Interface mutations in a minibinder against TsaE

An isoleucine at the very end of the target chain marks one edge of the binding site on TsaE, the bacterial tRNA threonylcarbamoyladenosine biosynthesis protein. The site joins this C-terminal tail to the N-terminal strand and an alanine-rich helix, forming a largely nonpolar surface with polar groups around it.

Target sequence: MILVLTSLEATAALAQAFAACVADSPALPPVLLHGQLGAGKTTFIRELVQNLPGSENAEVSSPSFNILNLYPTTPPVGHFDLYRTEGRGFDPDLEETLFAPDHFCLLEWAEFLPKDSMPDSHIDMFWTAEAEARTVQITAHGPEAQAFLDCLEKAASI

Starting design, a helical minibinder of 75 residues: SRIVLLVLGYILNKYRNDPAMFKRKVAEYIDSLPEREAAAFLLENVKRVVEEGKIGMTLDDVEELVRHAEEKFSQ

Modelled complex:
Amino acid sequence: MILVLTSLEATAALAQAFAACVADSPALPPVLLHGQLGAGKTTFIRELVQNLPGSENAEVSSPSFNILNLYPTTPPVGHFDLYRTEGRGFDPDLEETLFAPDHFCLLEWAEFLPKDSMPDSHIDMFWTAEAEARTVQITAHGPEAQAFLDCLEKAASI
Amino acid sequence: SRIVLLVLGYILNKYRNDPAMFKRKVAEYIDSLPEREAAAFLLENVKRVVEEGKIGMTLDDVEELVRHAEEKFSQ
């Protein structure tokens, strides 16, 4: 699935579609966000979390030094920034959250995720910035992730 | 394209009870679109939404949006 986002409303619309599929899906595949700084990933994550029940108690920002921010939404959101984990082991508490079936996990800097900790089922989002627009390629790995991607494809239907 | 339908669905969901704001947000989205074909596809679906009674707009309002798109792409 490849999308060209020409406005903030387009980013918000994609985030709303993700939130709707989170509500409708029996499984919550982790979402790995790839791409340059300032490509729109944090805006997407903020919009997505704001569409989940309980979002009034969530202050969405990049985790940076904290590595993991937990948002008290329904489902709970684990927002990872793995930039500072390069060359270090993946903490068992981080791994516990990543593999918790009741958590929706959003990972920035997912290239630093150890191969041993890579979930078998996951969504990849590849963000590319071009002038005033963003291109997002969305791919699924494994059956739960494919079911989630199929939900996103269906949500585009009016 | 699928993003056009997602954006229309988003605007409709947010402004279902505010037809004036719905119309403004559709016009703003048209202004962001790089291609006439994307705007035409959007407006065919806006017309369908109006005809199905999903928003309290008229076909005259749809024609205003069509003219807006024509002005944007006619240089």
């Amino acid at each position: 699935m490849i999308l060209v986002l020409t406005s903030l409303e387009a980013t918000a619309a994609l985030a709303q579609a993700f939130a709707a599929c989170v509500a409708d899906s029996p499984a919550l595949p982790p979402v790995l966000l790839h791409g340059q700084l300032g490509a729109g990933k944090t805006t997407f994550i903020r919009e997505l979390v704001q569409n989940l029940p309980g979002s009034e108690n969530a202050e969405v920002s990049s985790p940076s030094f904290n590595i993991l921010n937990l948002y008290p939404t329904t489902p709970p959101v684990g927002h990872f920034d793995l930039y500072r984990t390069e060359g270090r082991g993946f903490d068992p508490d981080l791994e516990e959250t990543l593999f918790a079936p009741d958590h929706f996990c959003l990972l920035e800097w997912a290239e630093f995720l150890p191969k041993d900790s890579m979930p078998d089922s996951h969504i990849d989002m590849f963000w590319t910035a071009e002038a005033e627009a963003r291109t997002v390629q969305i791919t699924a790995h494994g059956p739960e992730a494919q079911a989630f991607l199929d939900c996103l494809e269906k949500a585009a239907s009016i | 394209s699928r993003i056009v339908l997602l954006v229309l669905g988003y605007i409709l969901n947010k402004y279902r009870n505010d037809p004036a704001m719905f119309k403004r947000k559709v016009a703003e989205y048209i202004d962001s679109l790089p291609e006439r074909e994307a705007a035409a596809f959007l407006l065919e679906n806006v017309k369908r939404v109006v005809e199905e009674g999903k928003i309290g707009m008229t076909l005259d309002d749809v024609e205003e949006l069509v003219r807006h798109a024509e002005e944007k792409f006619s240089q």

All structures and binding effects described here come from computational prediction, and none has been measured in an experiment.

Binder helix 1 makes most of the starting interface, lying against target L5, A10, A12, A13 and Q16 and against the stretch from E153 to I158. Binder helix 2 passes target T6 and E9. Each step mutates the reference, meaning the best design so far, and is compared with it. Mutations always refer to the binder.

Step 1. R2S is about level with the starting design by the score. Binder R2 forms a salt bridge with target E153, hydrogen bonds to its backbone, and rests against both E153 and A156. Serine gives these up and only grazes target L3 and A156. The arginine therefore seems to add little, perhaps because water competes well for a charged pair at the end of a helix. The starting design remains the reference.

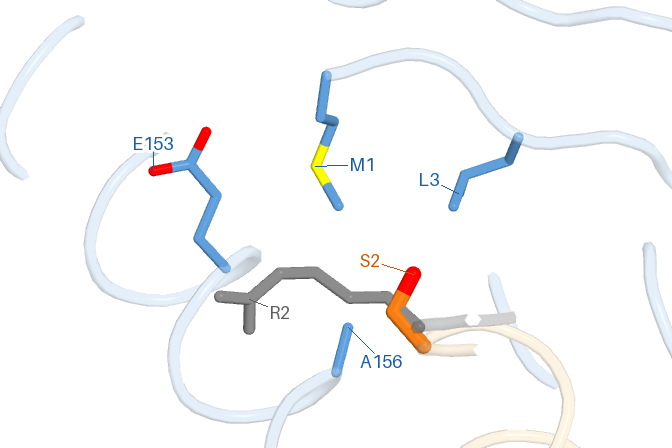
R2S near target M1, L3, E153 and A156, with the old side chain in gray, the new one in orange and target residues in blue. Here and below, any dashes link polar atoms that lie close in one sampled model; a bond that most other predictions lack is treated as absent in the text.

Step 2. G9K is expected to enhance affinity. Binder G9 has no side chain and scarcely reaches target I158, whereas lysine hydrogen bonds to the backbone of target A155 and S157. Backbone carbonyls are often left free where a helix ends, and a long, flexible side chain tipped with a positive charge plausibly suits them. K9 is carried forward.

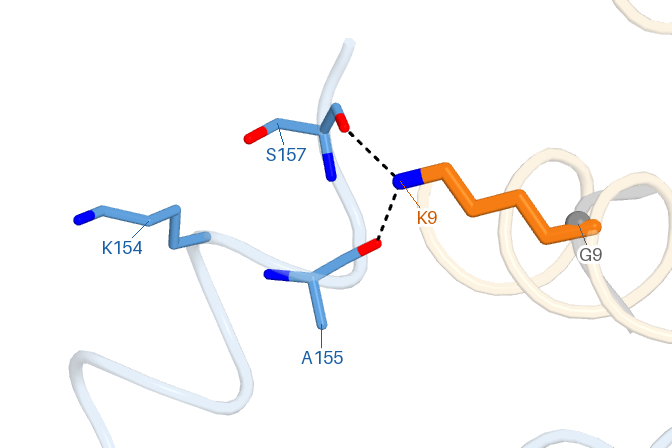
G9K with target K154, A155 and S157.

Step 3. Y10R is far inferior by the score. Binder Y10 lies across target E9, A12, A13 and Q16, and with arginine there the binder cannot be placed reliably on the target. The small alanines probably leave a shallow platform that favors a flat ring. Arginine could in principle pair with target E9, but no benefit is apparent, and Y10 stays.

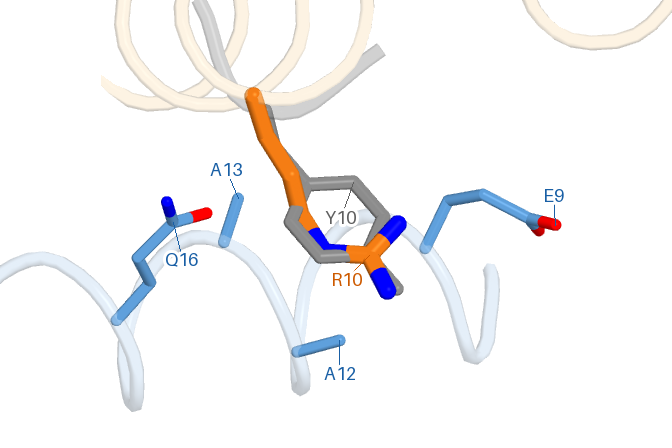
Y10R with target E9, A12, A13 and Q16.

Step 4. With K9L, affinity is expected to fall sharply. A leucine side chain cannot donate the hydrogen bonds that binder K9 makes to target A155 and S157, and the modelled binding mode becomes uncertain. Glycine also lacks those bonds yet supports a defined complex, so leucine may carry an extra cost by setting nonpolar bulk beside polar backbone. The reference keeps K9.

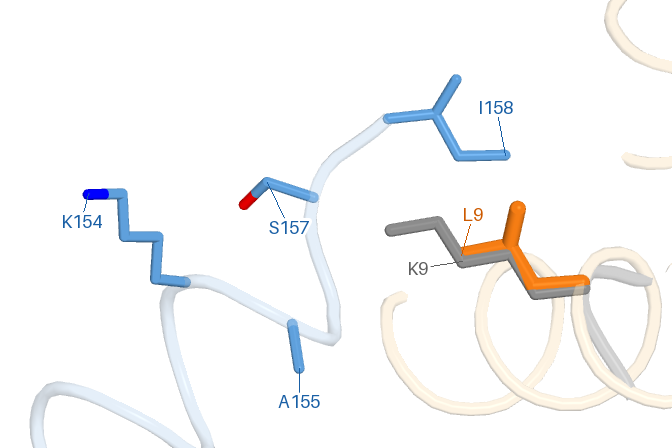
K9L beside target K154, A155, S157 and I158.

Step 5. Y10N is markedly inferior to the reference by the score and is dropped. No dependable complex is predicted, so the contacts of the new residue are unknown. Asparagine is short and polar, and presumably cannot cover target A12 and A13 as the tyrosine ring does. Together with step 3, this suggests that hydrogen bonding ability is no substitute for a broad packing surface here.

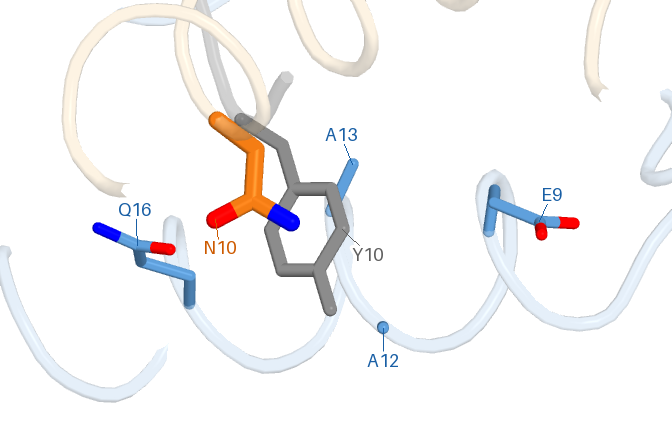
Y10N beside target E9, A12, A13 and Q16.

Step 6. L5G/Y10Q is expected to reduce affinity greatly. In the reference, binder L5 sits against target A156, S157 and I158, while binder Y10 covers the alanine-rich helix. The variant removes packing groups from both sides of the site, and its placement is unresolved. Glycine may also loosen helix 1. The loss cannot be divided between the mutations, and neither is kept.

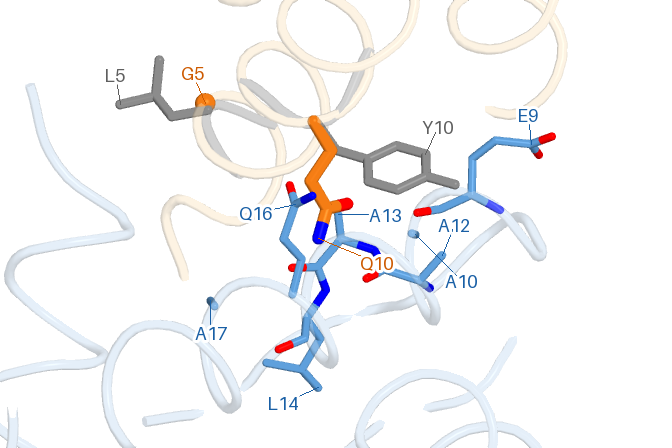
L5G/Y10Q laid onto the earlier design's pose, with target E9, A10, A12, A13, L14, Q16 and A17.

Step 7. By the score, K9Y is far inferior. The lysine amine that bonds to the backbone of target A155 and S157 is gone, and no well-defined bound arrangement emerges. Tyrosine can donate a hydrogen bond, but its hydroxyl is uncharged and fixed on a rigid ring, which probably keeps it from reaching the same groups. The reference is unchanged.

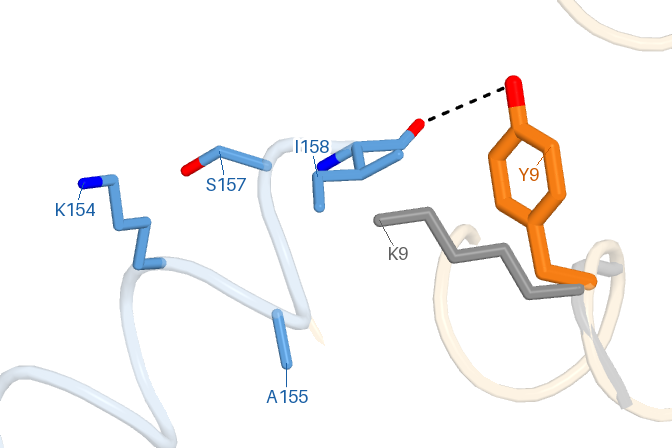
K9Y with target K154, A155, S157 and I158.

Step 8. L6I/N13V is expected to reduce affinity substantially, and the pair is discarded. Binder L6 spans the site by touching target A17, A155 and A156, while binder N13 only brushes target Q16. The variant has no trustworthy docked structure. Both new residues branch close to the backbone, which could spoil the fit or weaken helix 1, but their separate effects are unknown.

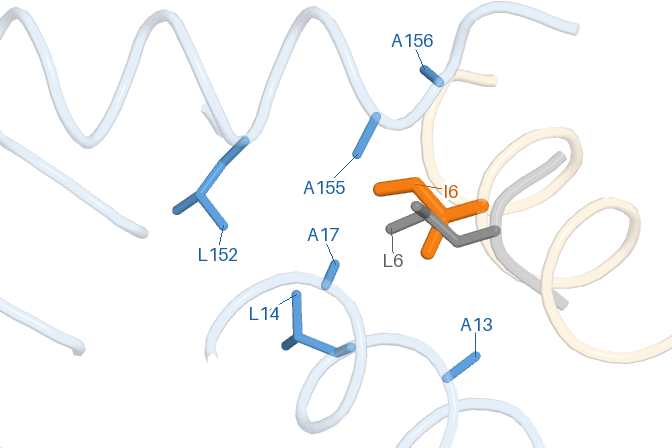
L6I among target A13, L14, A17, L152, A155 and A156.

Step 9. R2E leaves predicted affinity essentially unchanged. The salt bridge from binder R2 to target E153 gives way to a close approach of like charges, although the glutamate still rests on target A156 and also meets M1. Since neither removing nor reversing the charge matters much, the salt bridge appears dispensable. The reference retains R2.

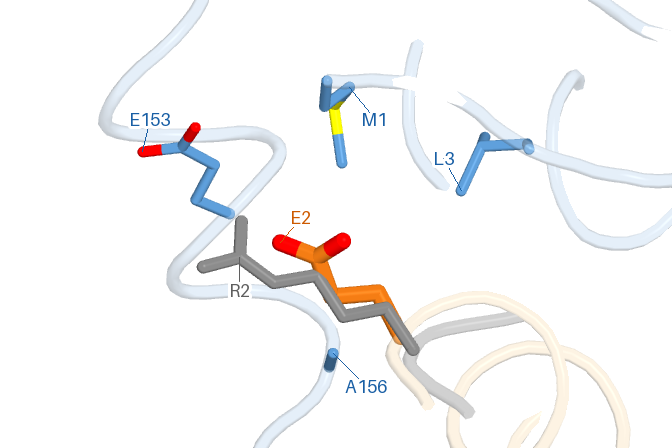
R2E near target M1, L3, E153 and A156.

Step 10. R2S/I11L is far superior by the score and becomes the reference. Binder S2 keeps contact with target A156 and loses the salt bridge to E153. Binder I11 has no persistent target contact, and L11 only skims target E9. Elsewhere, binder N13 gains a hydrogen bond to target Q16. These modest changes do not readily explain so large a gain. The neutral result of R2S in step 1 points toward I11L, perhaps because leucine suits a helix better, but that step lacks K9 and I11L is not tested alone.

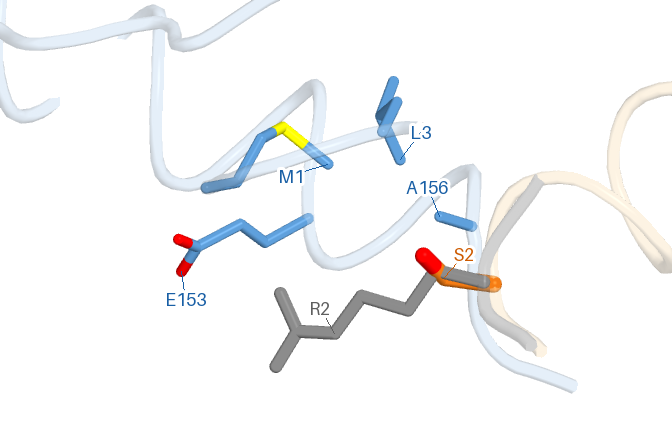
R2S with target M1, L3, E153 and A156.

Step 11. L5I/K25H is expected to enhance affinity. Binder I5 lies against the same target residues as the leucine it replaces, A156, S157 and I158. On helix 2, the salt bridge from binder K25 to target E9 becomes a hydrogen bond and a packing contact from H25. Binder L6 also now reaches target L14. A closer overall fit is a plausible explanation, though neither mutation can be credited alone. Both are carried forward.

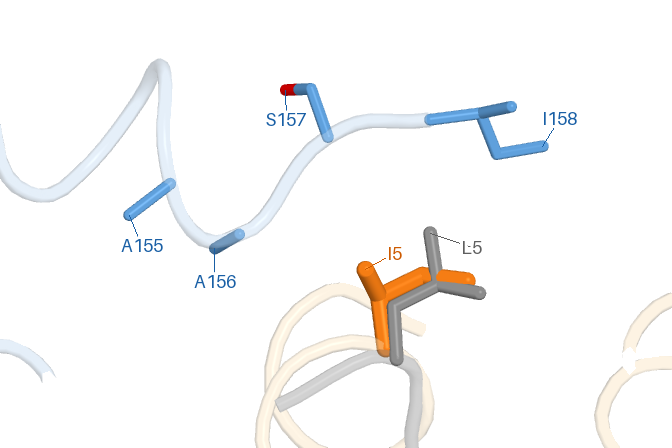
L5I beside target A155, A156, S157 and I158.

Step 12. L6T is much inferior by the score. Binder L6 occupies a nonpolar patch formed by target L14, A17, A155 and A156, and with threonine the prediction no longer settles on a binding mode. Threonine is shorter and carries a hydroxyl, so it likely underfills the patch and brings a polar group into nonpolar surroundings. This single mutation shows that position 6 matters by itself, and L6 is retained.

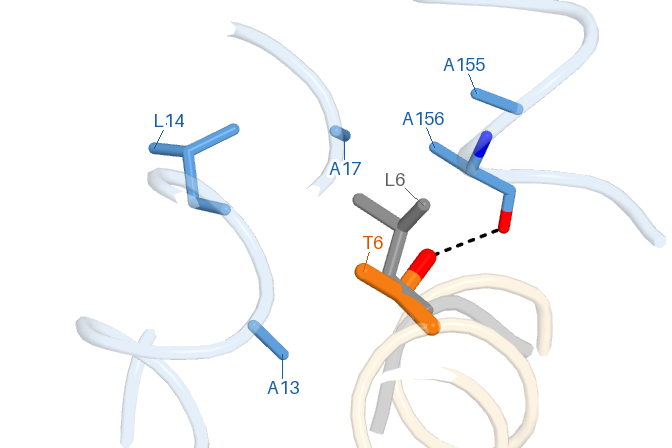
L6T among target A13, L14, A17, A155 and A156.

Step 13. For Y10L/L11T, a large reduction in affinity is expected. The pair removes the ring that covers target E9, A12, A13 and Q16, along with the leucine that lightly touches E9, and the resulting complex is too uncertain to interpret. Leucine at binder position 10 may lack the necessary flat shape, but threonine at 11 could also disturb the binder's own structure. Neither mutation is adopted.

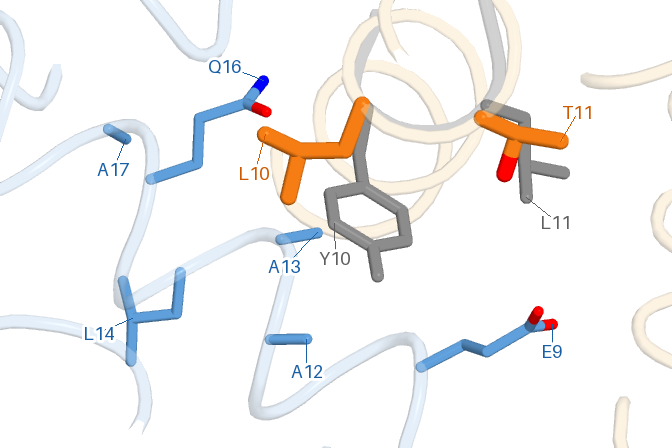
Y10L/L11T superimposed on the earlier design's pose, with target E9, A12, A13, L14, Q16 and A17.

Step 14. N13K/S32L is far inferior to the reference by the score. The hydrogen bond from binder N13 to target Q16 dwindles to a glancing contact from lysine. Binder S32 both hydrogen bonds to and nestles against target T6, whereas L32 bonds to T6 through backbone and shifts its packing to target S7. Compact polar side chains seem to suit these edges of the site better, although either mutation could account for most of the loss. The reference stands.

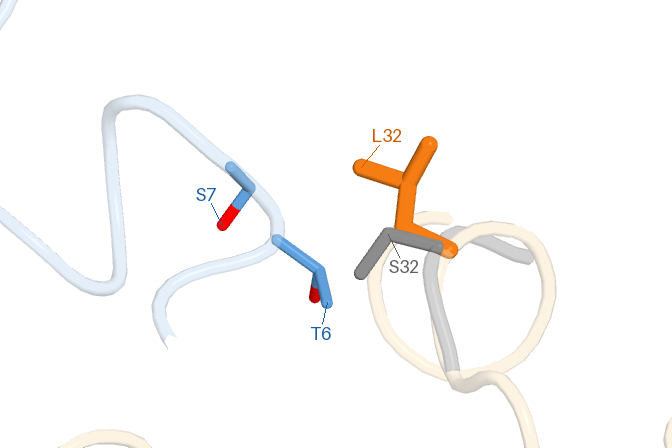
S32L with target T6 and S7.

Step 15. I3V/S32N is expected to reduce affinity strongly and is set aside. Binder I3 contacts target L3, L5 and A10, while valine, a carbon smaller, reaches only L3. Binder N32 behaves like L32, with a backbone hydrogen bond to target T6 and packing against S7. Binder L6 also loses contact with target A17. Thinner nonpolar packing and the loss of serine's fit at target T6 are both plausible causes, and this pair does not distinguish them.

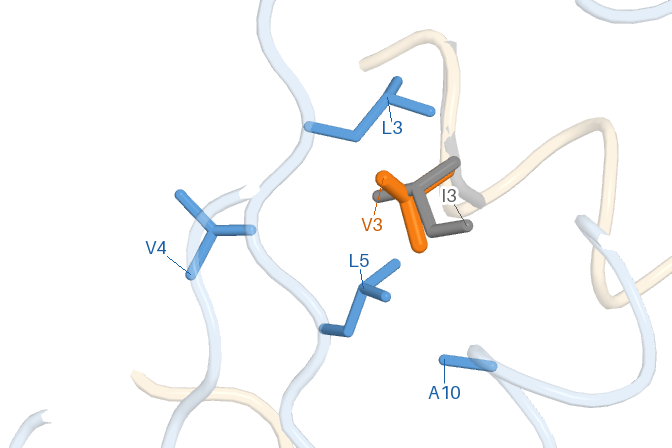
I3V beside target L3, V4, L5 and A10.

Step 16. L6G/K9R is inferior by a wide margin in the score, so the reference is unchanged. Glycine removes the side chain that fills the patch at target L14, A17, A155 and A156, and arginine replaces the lysine bonded to the target's tail. The binder's position cannot be predicted with confidence. Given step 12, losing L6 could be enough to explain the result, which leaves open whether arginine is tolerated at position 9.

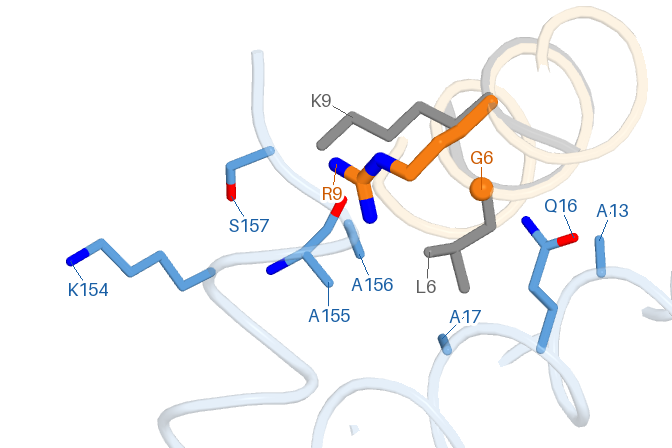
L6G/K9R overlaid on the earlier design's pose, with target A13, Q16, A17, K154, A155, A156 and S157.

Step 17. S2L/K9Y is expected to reduce affinity considerably. Binder L2 settles against target M1, L3 and A156, where serine makes only faint contact. Binder Y9 leans on target I158 but lacks the lysine's hydrogen bonds to A155 and S157. In addition, binder L6 parts from target L14, and binder N13 loses its bond to target Q16. In light of step 7, K9Y is the likelier cause, and the added nonpolar contacts apparently do not compensate. Neither mutation is kept.

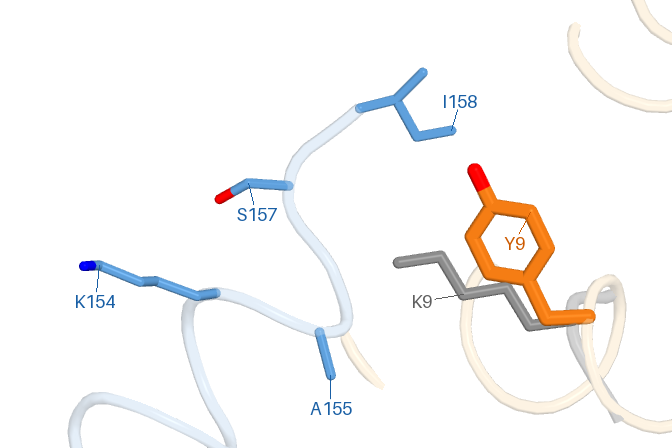
K9Y near target K154, A155, S157 and I158.

The best design in the series is the reference from step 11, which carries R2S/L5I/G9K/I11L/K25H. It is far superior to the starting design by the score, and its interface is predicted with confidence.

Final sequence: SSIVILVLKYLLNKYRNDPAMFKRHVAEYIDSLPEREAAAFLLENVKRVVEEGKIGMTLDDVEELVRHAEEKFSQ

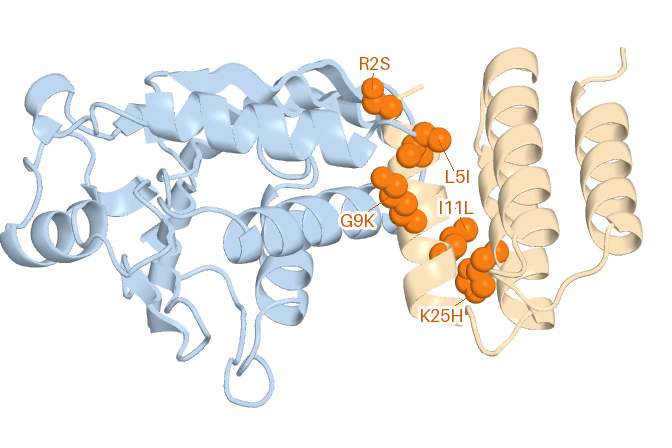
The whole final complex, with the target in pale blue, the binder in pale orange and the side chains that differ from the start as orange spheres.

For this target, the predictions favor a binder helix that bridges the alanine-rich helix and the C-terminal tail. Single mutations give the clearest evidence at binder positions 6, 9 and 10. Position 6 favors leucine for the nonpolar patch at target L14, A17, A155 and A156. Position 9 favors lysine, which hydrogen bonds to the backbone of target A155 and S157. Position 10 favors a tyrosine ring lying over target A12 and A13.

Nonpolar support comes from binder I3 and V7 around target A10, and from binder I5 and F41 at target I158, though V7 and F41 are never varied. At the polar edges, the favored design pairs binder N13 with target Q16, binder H25 with target E9, and binder S32 with target T6. Evidence for positions 3, 5, 13, 25 and 32, and for leucine at 11, comes only from paired mutations. The charge at binder position 2 appears to matter little.

The predictions argue against threonine at binder position 6, bulky uncharged residues at 9, and polar non-aromatic residues at 10. More tentatively, they also disfavor shortening the nonpolar side chains at 3 and 5 or enlarging the serine at 32.